Antibody Fv variants against a DUF3303 domain-containing protein

The starting design was an antibody Fv modelled against a largely acidic helix and a neighbouring strand of a DUF3303 domain-containing protein. All structures and binding judgements here came from computation, not experiment.

Target: MPYLLVNIYFPPHKGQEIGKKTLEVFQKFPEDPSIAKRVLQGAVMRTKNGILSMSVSEIPEGKLEEAIDRTNELLDAFSEIEGVNAEVLTVATLVEAMEMIGLKMPS

Starting design: VH: QVQLVQSGAEVKKPGASVKVSCKASGYTDDTAHDHWVRQAPGQGLEWMGRILLLDGTAKYAPRLQDRVTMTRDTSTSTVYMELSSLRSEDTAVYYCARSNPFYNLEYWGQGTTVTVSS VL: DVVMTQSPLSLPVTLGQPASISCKSSQSLVNRVGHNTLHWFQQRPGQSPRRLIYKASNRDSGVPDRFSGSGSGTDFTLKISRVEAEDVGVYYCMQSLEYPLTFGQGTRLEIK

In silico complex, binder last:
């Protein structure tokens, strides 16, 4: 079961605009756990590339393409804000990474 | 900046198959989609399908779905388009193109000419 | 499938004069977040297509400001304020609202 990591980078002075857009997005894209189960929503930190908003979702088996398509549609809302960049990544859990090399994590 | 480099020109007979490659370099996001678009001589652009590099999931144009297969090799950041049961009307330039979260078809390969003749 | 219709299909223009290309879709291209999923591409002779305008009106990096896009919903226009010799080629609109992605037929721009 993969995790989807969504990073949104924006200039610090765009924080109000990002916040307003986030509220609009939540109304238009309510959480649907059958596609993506929220683990972390909008954790914020300062980086070399501006402010980072980081979100993590757990993706049900077989839903990765649908989750990415929905995420891209959602991220389109932020594309009108100057200076915003986004990336959509997958990450493996430690358990998954260990299984890929033939090792088993303790239960 | 992403660069897409495609394999070289192909000449094929009717009934054969062709497999065209597209290798991405530079910063790449494996959750992006790689698309294939073709252009017959003197004609417009026709979208053939796209593939998610990450898991190999593909969607094809309904007109081609019985003959086209898209695959990938994540270790080399390469996607492939294979078109089977070739016909003379499949003579075209085949382009790969990449979309990202904000934009569609932002980066294009140089094109691969496929000629189908008896 | 969303049908994209361009006009004119052939556009001879005098150097230095404006040019205008229309693109109409069989359905609204406005997505859930209110953006027009309509894009314009230029294909110069012997070259790959190049995106000029994304989401109806946003000029790509490196595209001269004489190019502009406008319109919404089903009716879109690409304008070139003063045509230059390097503008010769074929211009395509494309929708990205729904699969399959579909292009207009192309507009061939030529210098008279």
């Amino acid at each position: 079961m993969p995790y989807l990591l969504v990073n949104i980078y924006f200039p610090p002075h765009k924080g109000q605009e990002i916040g307003k857009k986030t509220l609009e997005v939540f109304q238009k894209f309510p959480e649907d756990p059958s596609i993506a189960k929220r683990v972390l929503q909008g954790a914020v930190m300062r980086t070399k590339n501006g402010i980072l908003s980081m979100s993590v979702s757990e993706i049900p088996e077989g839903k990765l393409e649908e989750a990415i398509d929905r995420t891209n549609e959602l991220l389109d809302a932020f594309s009108e804000i100057e200076g915003v960049n986004a990336e959509v990544l997958t990450v493996a859990t430690l358990v998954e990474a260990m299984e890929m090399i033939g090792l088993k994590m303790p239960s | 900046q992403v660069q897409l480099v495609q394999s070289g020109a192909e000449v094929k007979k009717p009934g054969a198959s062709v497999k065209v490659s597209c290798k991405a370099s530079g910063y790449t996001d494996d959750t992006a989609h790689d698309h294939w678009v073709r252009q017959a001589p003197g004609q417009g652009l026709e979208w053939m399908g796209r593939i998610l590099l990450l898991d190999g999931t593909a969607k094809y144009a309904p007109r081609l779905q019985d003959r086209v297969t898209m695959t990938r090799d994540t270790s080399t950041s390469t996607v492939y388009m294979e078109l089977s049961s070739l016909r003379s009307e499949d003579t075209a330039v085949y382009y790969c193109a990449r979309s990202n979260p904000f934009y569609n078809l932002e980066y294009w390969g140089q094109g691969t000419t496929v000629t189908v003749s008896s | 499938d969303v049908v994209m219709t361009q006009s004119p299909l052939s556009l001879p223009v005098t150097l230095g004069q404006p040019a205008s290309i229309s693109c109409k879709s069989s359905q609204s291209l406005v997505n859930r977040v209110g953006h027009n999923t309509l894009h314009w591409f230029q294909q110069r002779p012997g070259q790959s297509p190049r995106r000029l305008i994304y989401k109806a009106s946003n000029r790509d990096s490196g595209v001269p400001d004489r190019f502009s896009g406008s319109g919404s919903g089903t009716d879109f226009t690409l304008k070139i304020s003063r045509v230059e010799a390097e503008d010769v080629g074929v211009y395509y609109c494309m929708q990205s609202l729904e699969y399959p992605l579909t292009f207009g037929q192309g507009t061939r721009l030529e210098i008279k």

H: and L: mark the antibody's heavy and light chains, each numbered sequentially. Unprefixed residues belong to the target.

CDR-H2 sat on L64, E65 and I68, with H:R50 forming salt bridges to E65 and D69. H:T31 hydrogen-bonded to the strand backbone at V88, and H:F102 lay between helix and strand. The light chain surrounded D76 with L:N31, L:V33, L:H35 and L:K55.

1. H:K59R changed a CDR-H2 lysine that only grazed E65 and D69. Predicted binding was about the same, so the starting design remained the current lead. Arginine formed salt bridges with both acids, perhaps adding little because H:R50 already paired with them.

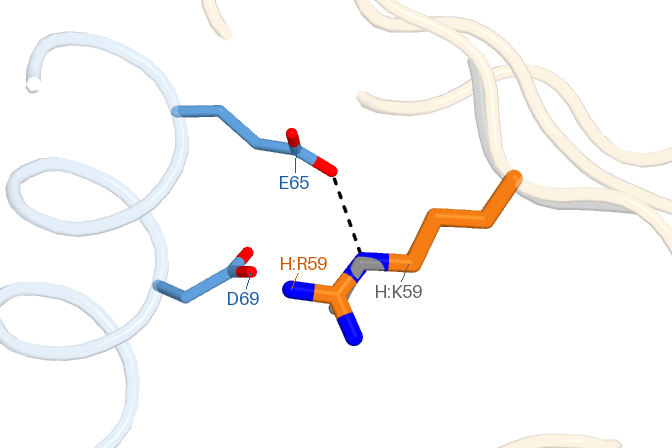
H:K59R beside E65 and D69, with the old side chain gray, the new one orange and target residues blue. The close-ups each come from a single predicted structure, whose polar contacts are dashed; a bond that most other predictions lack is treated as absent in the text.

2. H:H33Y replaced a CDR-H1 histidine in marginal contact with I68, D69 and N72. The variant was predicted to bind more tightly and became the current lead. Tyrosine rested against I68 and D69 and hydrogen-bonded to D69, which lost its bridge to H:R50. The larger aromatic side chain probably reached the helix better.

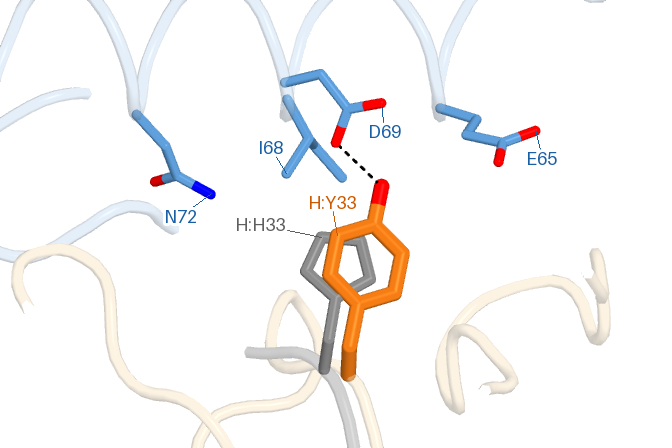
H:H33Y with target residues E65, I68, D69 and N72.

3. H:L54V+H:P101L altered a CDR-H2 leucine lying on L64 and T90 and a CDR-H3 proline brushing N72, L75 and A86. The pair was predicted to improve binding and was carried forward. Valine kept both contacts, while H:L101 touched A86 and made a backbone hydrogen bond to N72. H:F102 shifted from A86 to D76, and H:Y33 lost its packing. Removing proline frees a backbone NH, which may have helped, but neither mutation was tested alone.

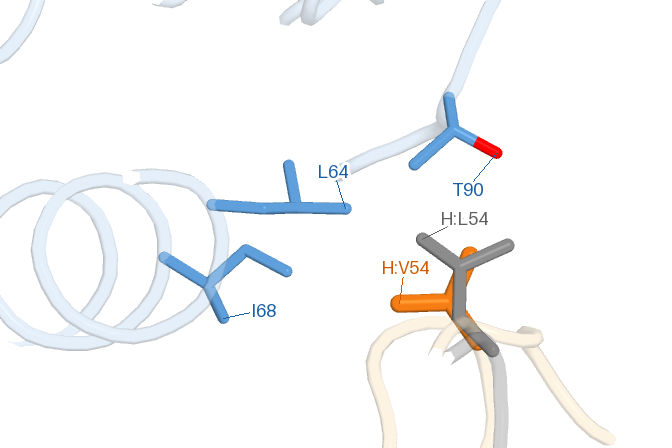
H:L54V with target residues L64, I68 and T90.

4. L:H35D swapped out a CDR-L1 histidine that hydrogen-bonded to D76 and E80. This design was expected to be a far weaker binder and was dropped. Both bonds vanished, and aspartate put a negative charge beside the two acids, making repulsion a likely contributor.

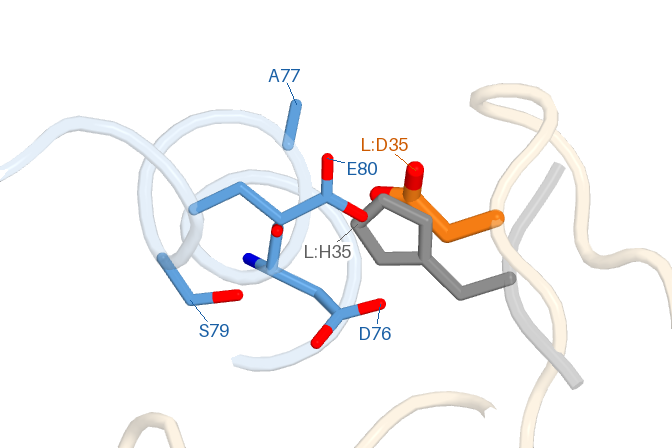
L:H35D with target residues D76, A77, S79 and E80.

5. H:V54L+H:D55L changed the valine on L64 and T90 and an aspartate that skimmed L64 and E65. The variant was predicted to bind more weakly, and the current lead stayed. H:L54 kept the valine's partners and H:L55 settled against L64 and E65, but H:D30 lost a hydrogen bond to T90 and H:T31 lost contact with L89. Two adjacent leucines may have nudged CDR-H1 away from the strand.

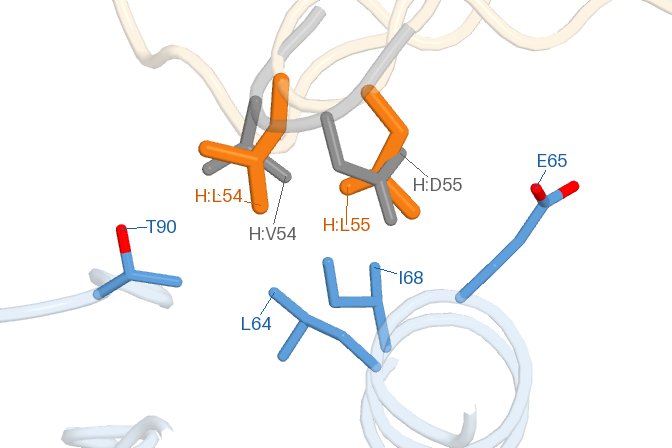
H:V54L+H:D55L with target residues L64, E65, I68 and T90.

6. H:L101A+L:V33N replaced the leucine engaging N72 and A86 and a CDR-L1 valine touching F29, D76 and A77. Predicted binding hardly moved, and neither mutation was kept. Alanine made only faint contacts, whereas asparagine retained F29 and A77 and hydrogen-bonded to D76 and the E73 backbone. A loss and a gain may have cancelled, or both may have been small.

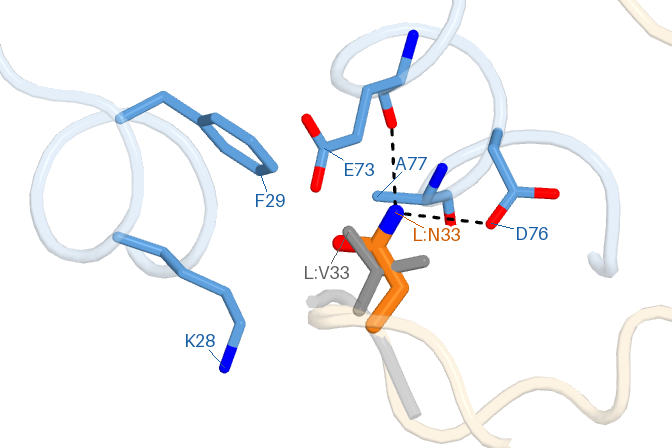
L:V33N with target residues F29, E73, D76 and A77.

7. H:L101S changed only that leucine, with its A86 contact and backbone bond to N72. The variant was expected to bind about as well as the current lead and was not adopted. Serine scarcely reached the target, while H:F102 moved from D76 to A86. The leucine side chain therefore seemed dispensable.

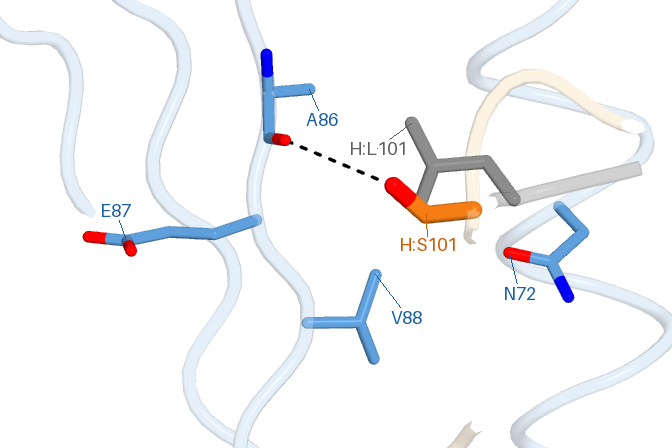
H:L101S with target residues N72, A86, E87 and V88.

8. H:Y33N+H:Y103Q exchanged two tyrosines, in CDR-H1 and CDR-H3, that both hydrogen-bonded to D69. Together the mutations were predicted to impair binding, so they were discarded. Neither replacement held a stable contact, and H:T31 lost its bond to V88. The smaller amides probably could not span the gap the rings had filled, though each one's share was unclear.

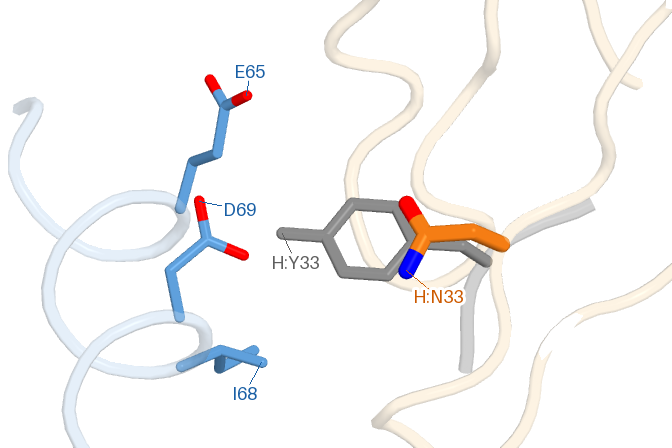
H:Y33N with target residues E65, I68 and D69.

9. H:K59R+H:N100Q changed the lysine grazing E65 and a CDR-H3 asparagine with no lasting target contact. Expected to be a stronger binder, this variant became the current lead. Arginine formed a salt bridge with E65, while glutamine stayed off the target. Elsewhere, H:D30 packed against T90 and the L:R32 backbone bonded to E73. Since H:K59R alone had been neutral, an indirect effect of glutamine on loop shape was plausible.

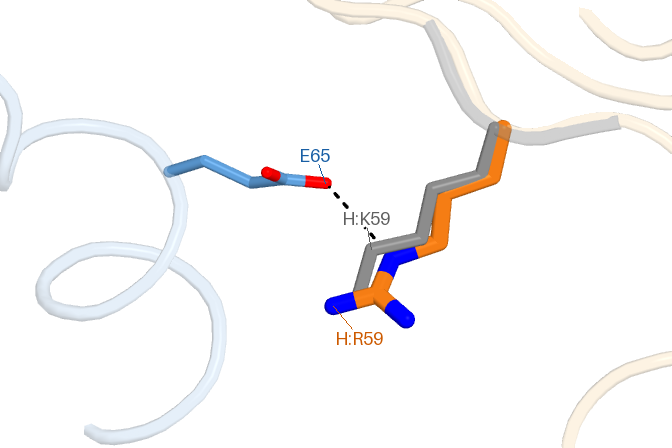
H:K59R with target residue E65.

10. H:R59K reverted the arginine paired with E65. Predicted binding was essentially unchanged, and the current lead kept arginine. Lysine made the same salt bridge, so either cation appeared adequate. That pointed to H:N100Q as the source of the previous round's gain, although no direct contact explained it.

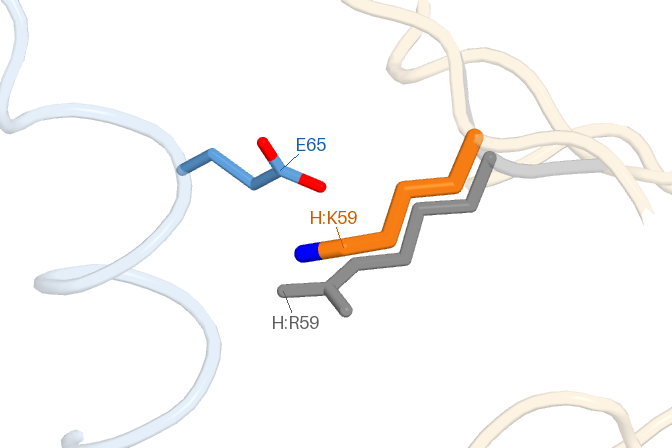
H:R59K with target residue E65.

11. H:R50H+H:L101V+L:R32G altered the CDR-H2 arginine bridging to E65, a leucine by then only loosely engaged, and a CDR-L1 arginine. The last bonded to the K28 backbone, touched F29 and paired with E73, despite sitting near positively charged R70. The combination was predicted to bind more weakly and was set aside. Histidine managed a hydrogen bond to E65, valine had no persistent contact, and glycine kept only a backbone bond to E73. Losing two salt bridges was a likely cause, but the effects could not be separated.

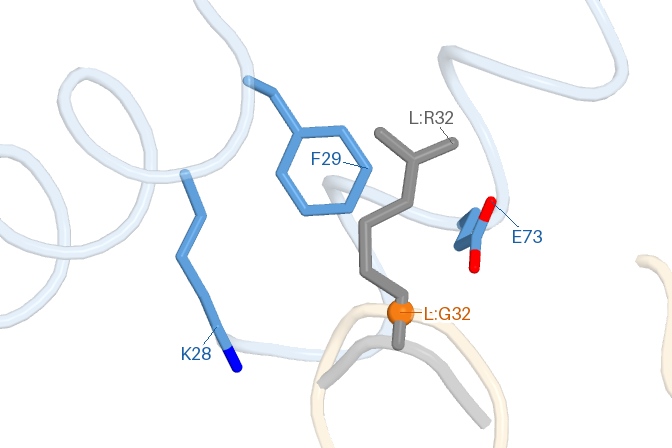
L:R32G with target residues K28, F29 and E73.

12. H:D55Y+H:F102Y replaced the aspartate against L64 and the CDR-H3 phenylalanine against L75, D76 and S79. A weaker binder was expected, and the current lead stood. Both tyrosines kept those partners, so their own contacts did not explain the result. The added bulk may have disturbed neighbours, as H:V54 lost its packing with L64 and H:D30 with T90.

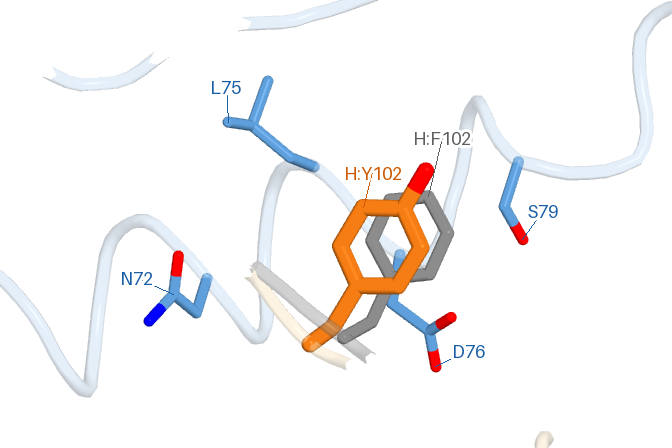
H:F102Y with target residues N72, L75, D76 and S79.

13. H:Y33F+L:V33N+L:Y99L changed the tyrosine bonded to D69, the valine on F29, D76 and A77, and a CDR-L3 tyrosine without a stable contact. These mutations were predicted to improve binding, and all were kept. Phenylalanine lay against E65 and I68, and H:R50 regained its bridge to D69. Asparagine again bonded to D76 and the E73 backbone, while leucine stayed clear of the target. Removing the hydroxyl may have freed D69 for H:R50, but no single mutation could be credited.

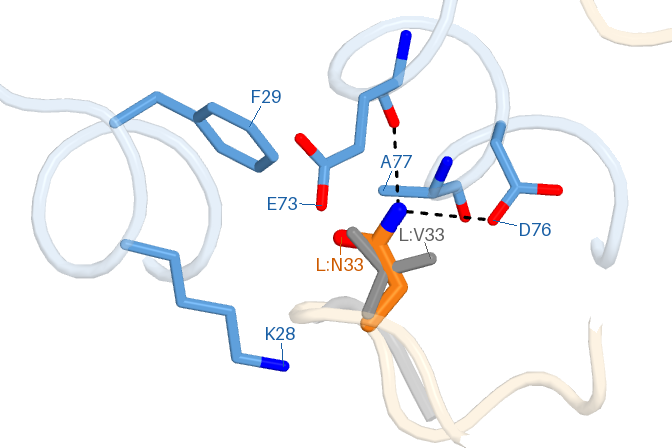
L:V33N with target residues K28, F29, E73, D76 and A77.

14. H:R50P substituted the arginine bridging E65 and D69. The variant was predicted to bind far more weakly and was rejected. Proline made no lasting contact, and H:F102 came away from L75 and S79. Lost charge pairing probably mattered, and proline may also have distorted the backbone.

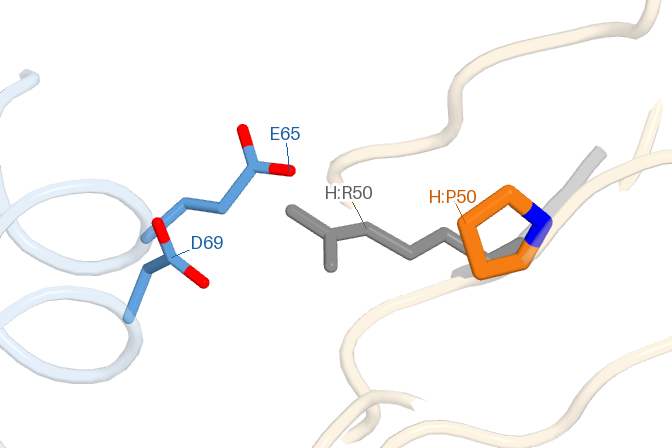
H:R50P with target residues E65 and D69.

15. H:F102R replaced the ring lying on L75, D76 and S79. It was predicted to impair binding, so phenylalanine stayed. Arginine touched only D76, without a salt bridge, and L:N33 lost its bond to that residue. Despite the nearby acid, this spot apparently suited a nonpolar ring better.

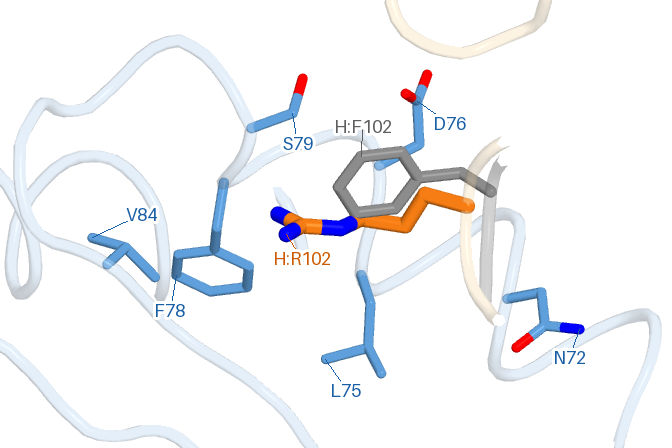
H:F102R with target residues L75, D76, F78 and S79.

The best design overall came from round 13 and carried H:H33F+H:L54V+H:K59R+H:N100Q+H:P101L+L:V33N+L:Y99L. It was expected to be a far stronger binder than the start, and its interface was modelled with confidence.

Final design: VH: QVQLVQSGAEVKKPGASVKVSCKASGYTDDTAFDHWVRQAPGQGLEWMGRILLVDGTARYAPRLQDRVTMTRDTSTSTVYMELSSLRSEDTAVYYCARSQLFYNLEYWGQGTTVTVSS VL: DVVMTQSPLSLPVTLGQPASISCKSSQSLVNRNGHNTLHWFQQRPGQSPRRLIYKASNRDSGVPDRFSGSGSGTDFTLKISRVEAEDVGVYYCMQSLELPLTFGQGTRLEIK

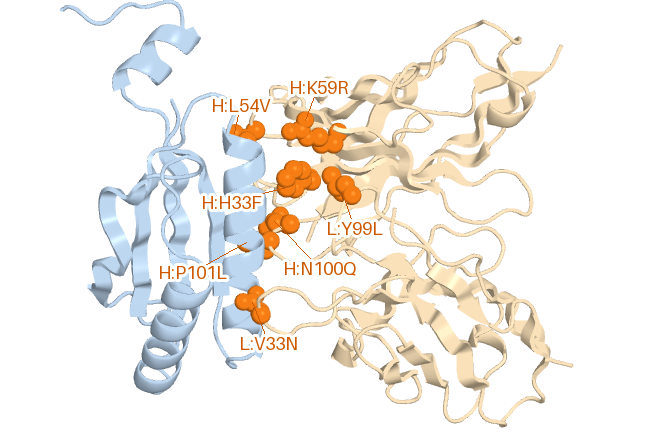
The final complex, with the target pale blue, the binder pale orange and side chains that differ from the start as orange spheres.

For this target, the predictions favored positive charges and hydrogen-bond donors along the acidic helix: H:R50 against E65 and D69, and L:H35 against D76 and E80. In the final model, L:N31, L:N33 and L:K55 also engaged D76, and L:R32 paired with E73. Aromatic rings were preferred at H:33 and H:102, near I68 and L75. Better variants combined compact H:V54 and H:D55 with intact strand contacts from H:D30 and H:T31. Glutamine appeared to help indirectly at H:100, while H:59 accepted lysine or arginine and H:101 leucine or serine.

The predictions argued most strongly against an acid at L:35 and proline at H:50. They also disfavored arginine at H:102, and combinations that added bulk around H:55 or traded the rings at H:33 and H:103 for small amides.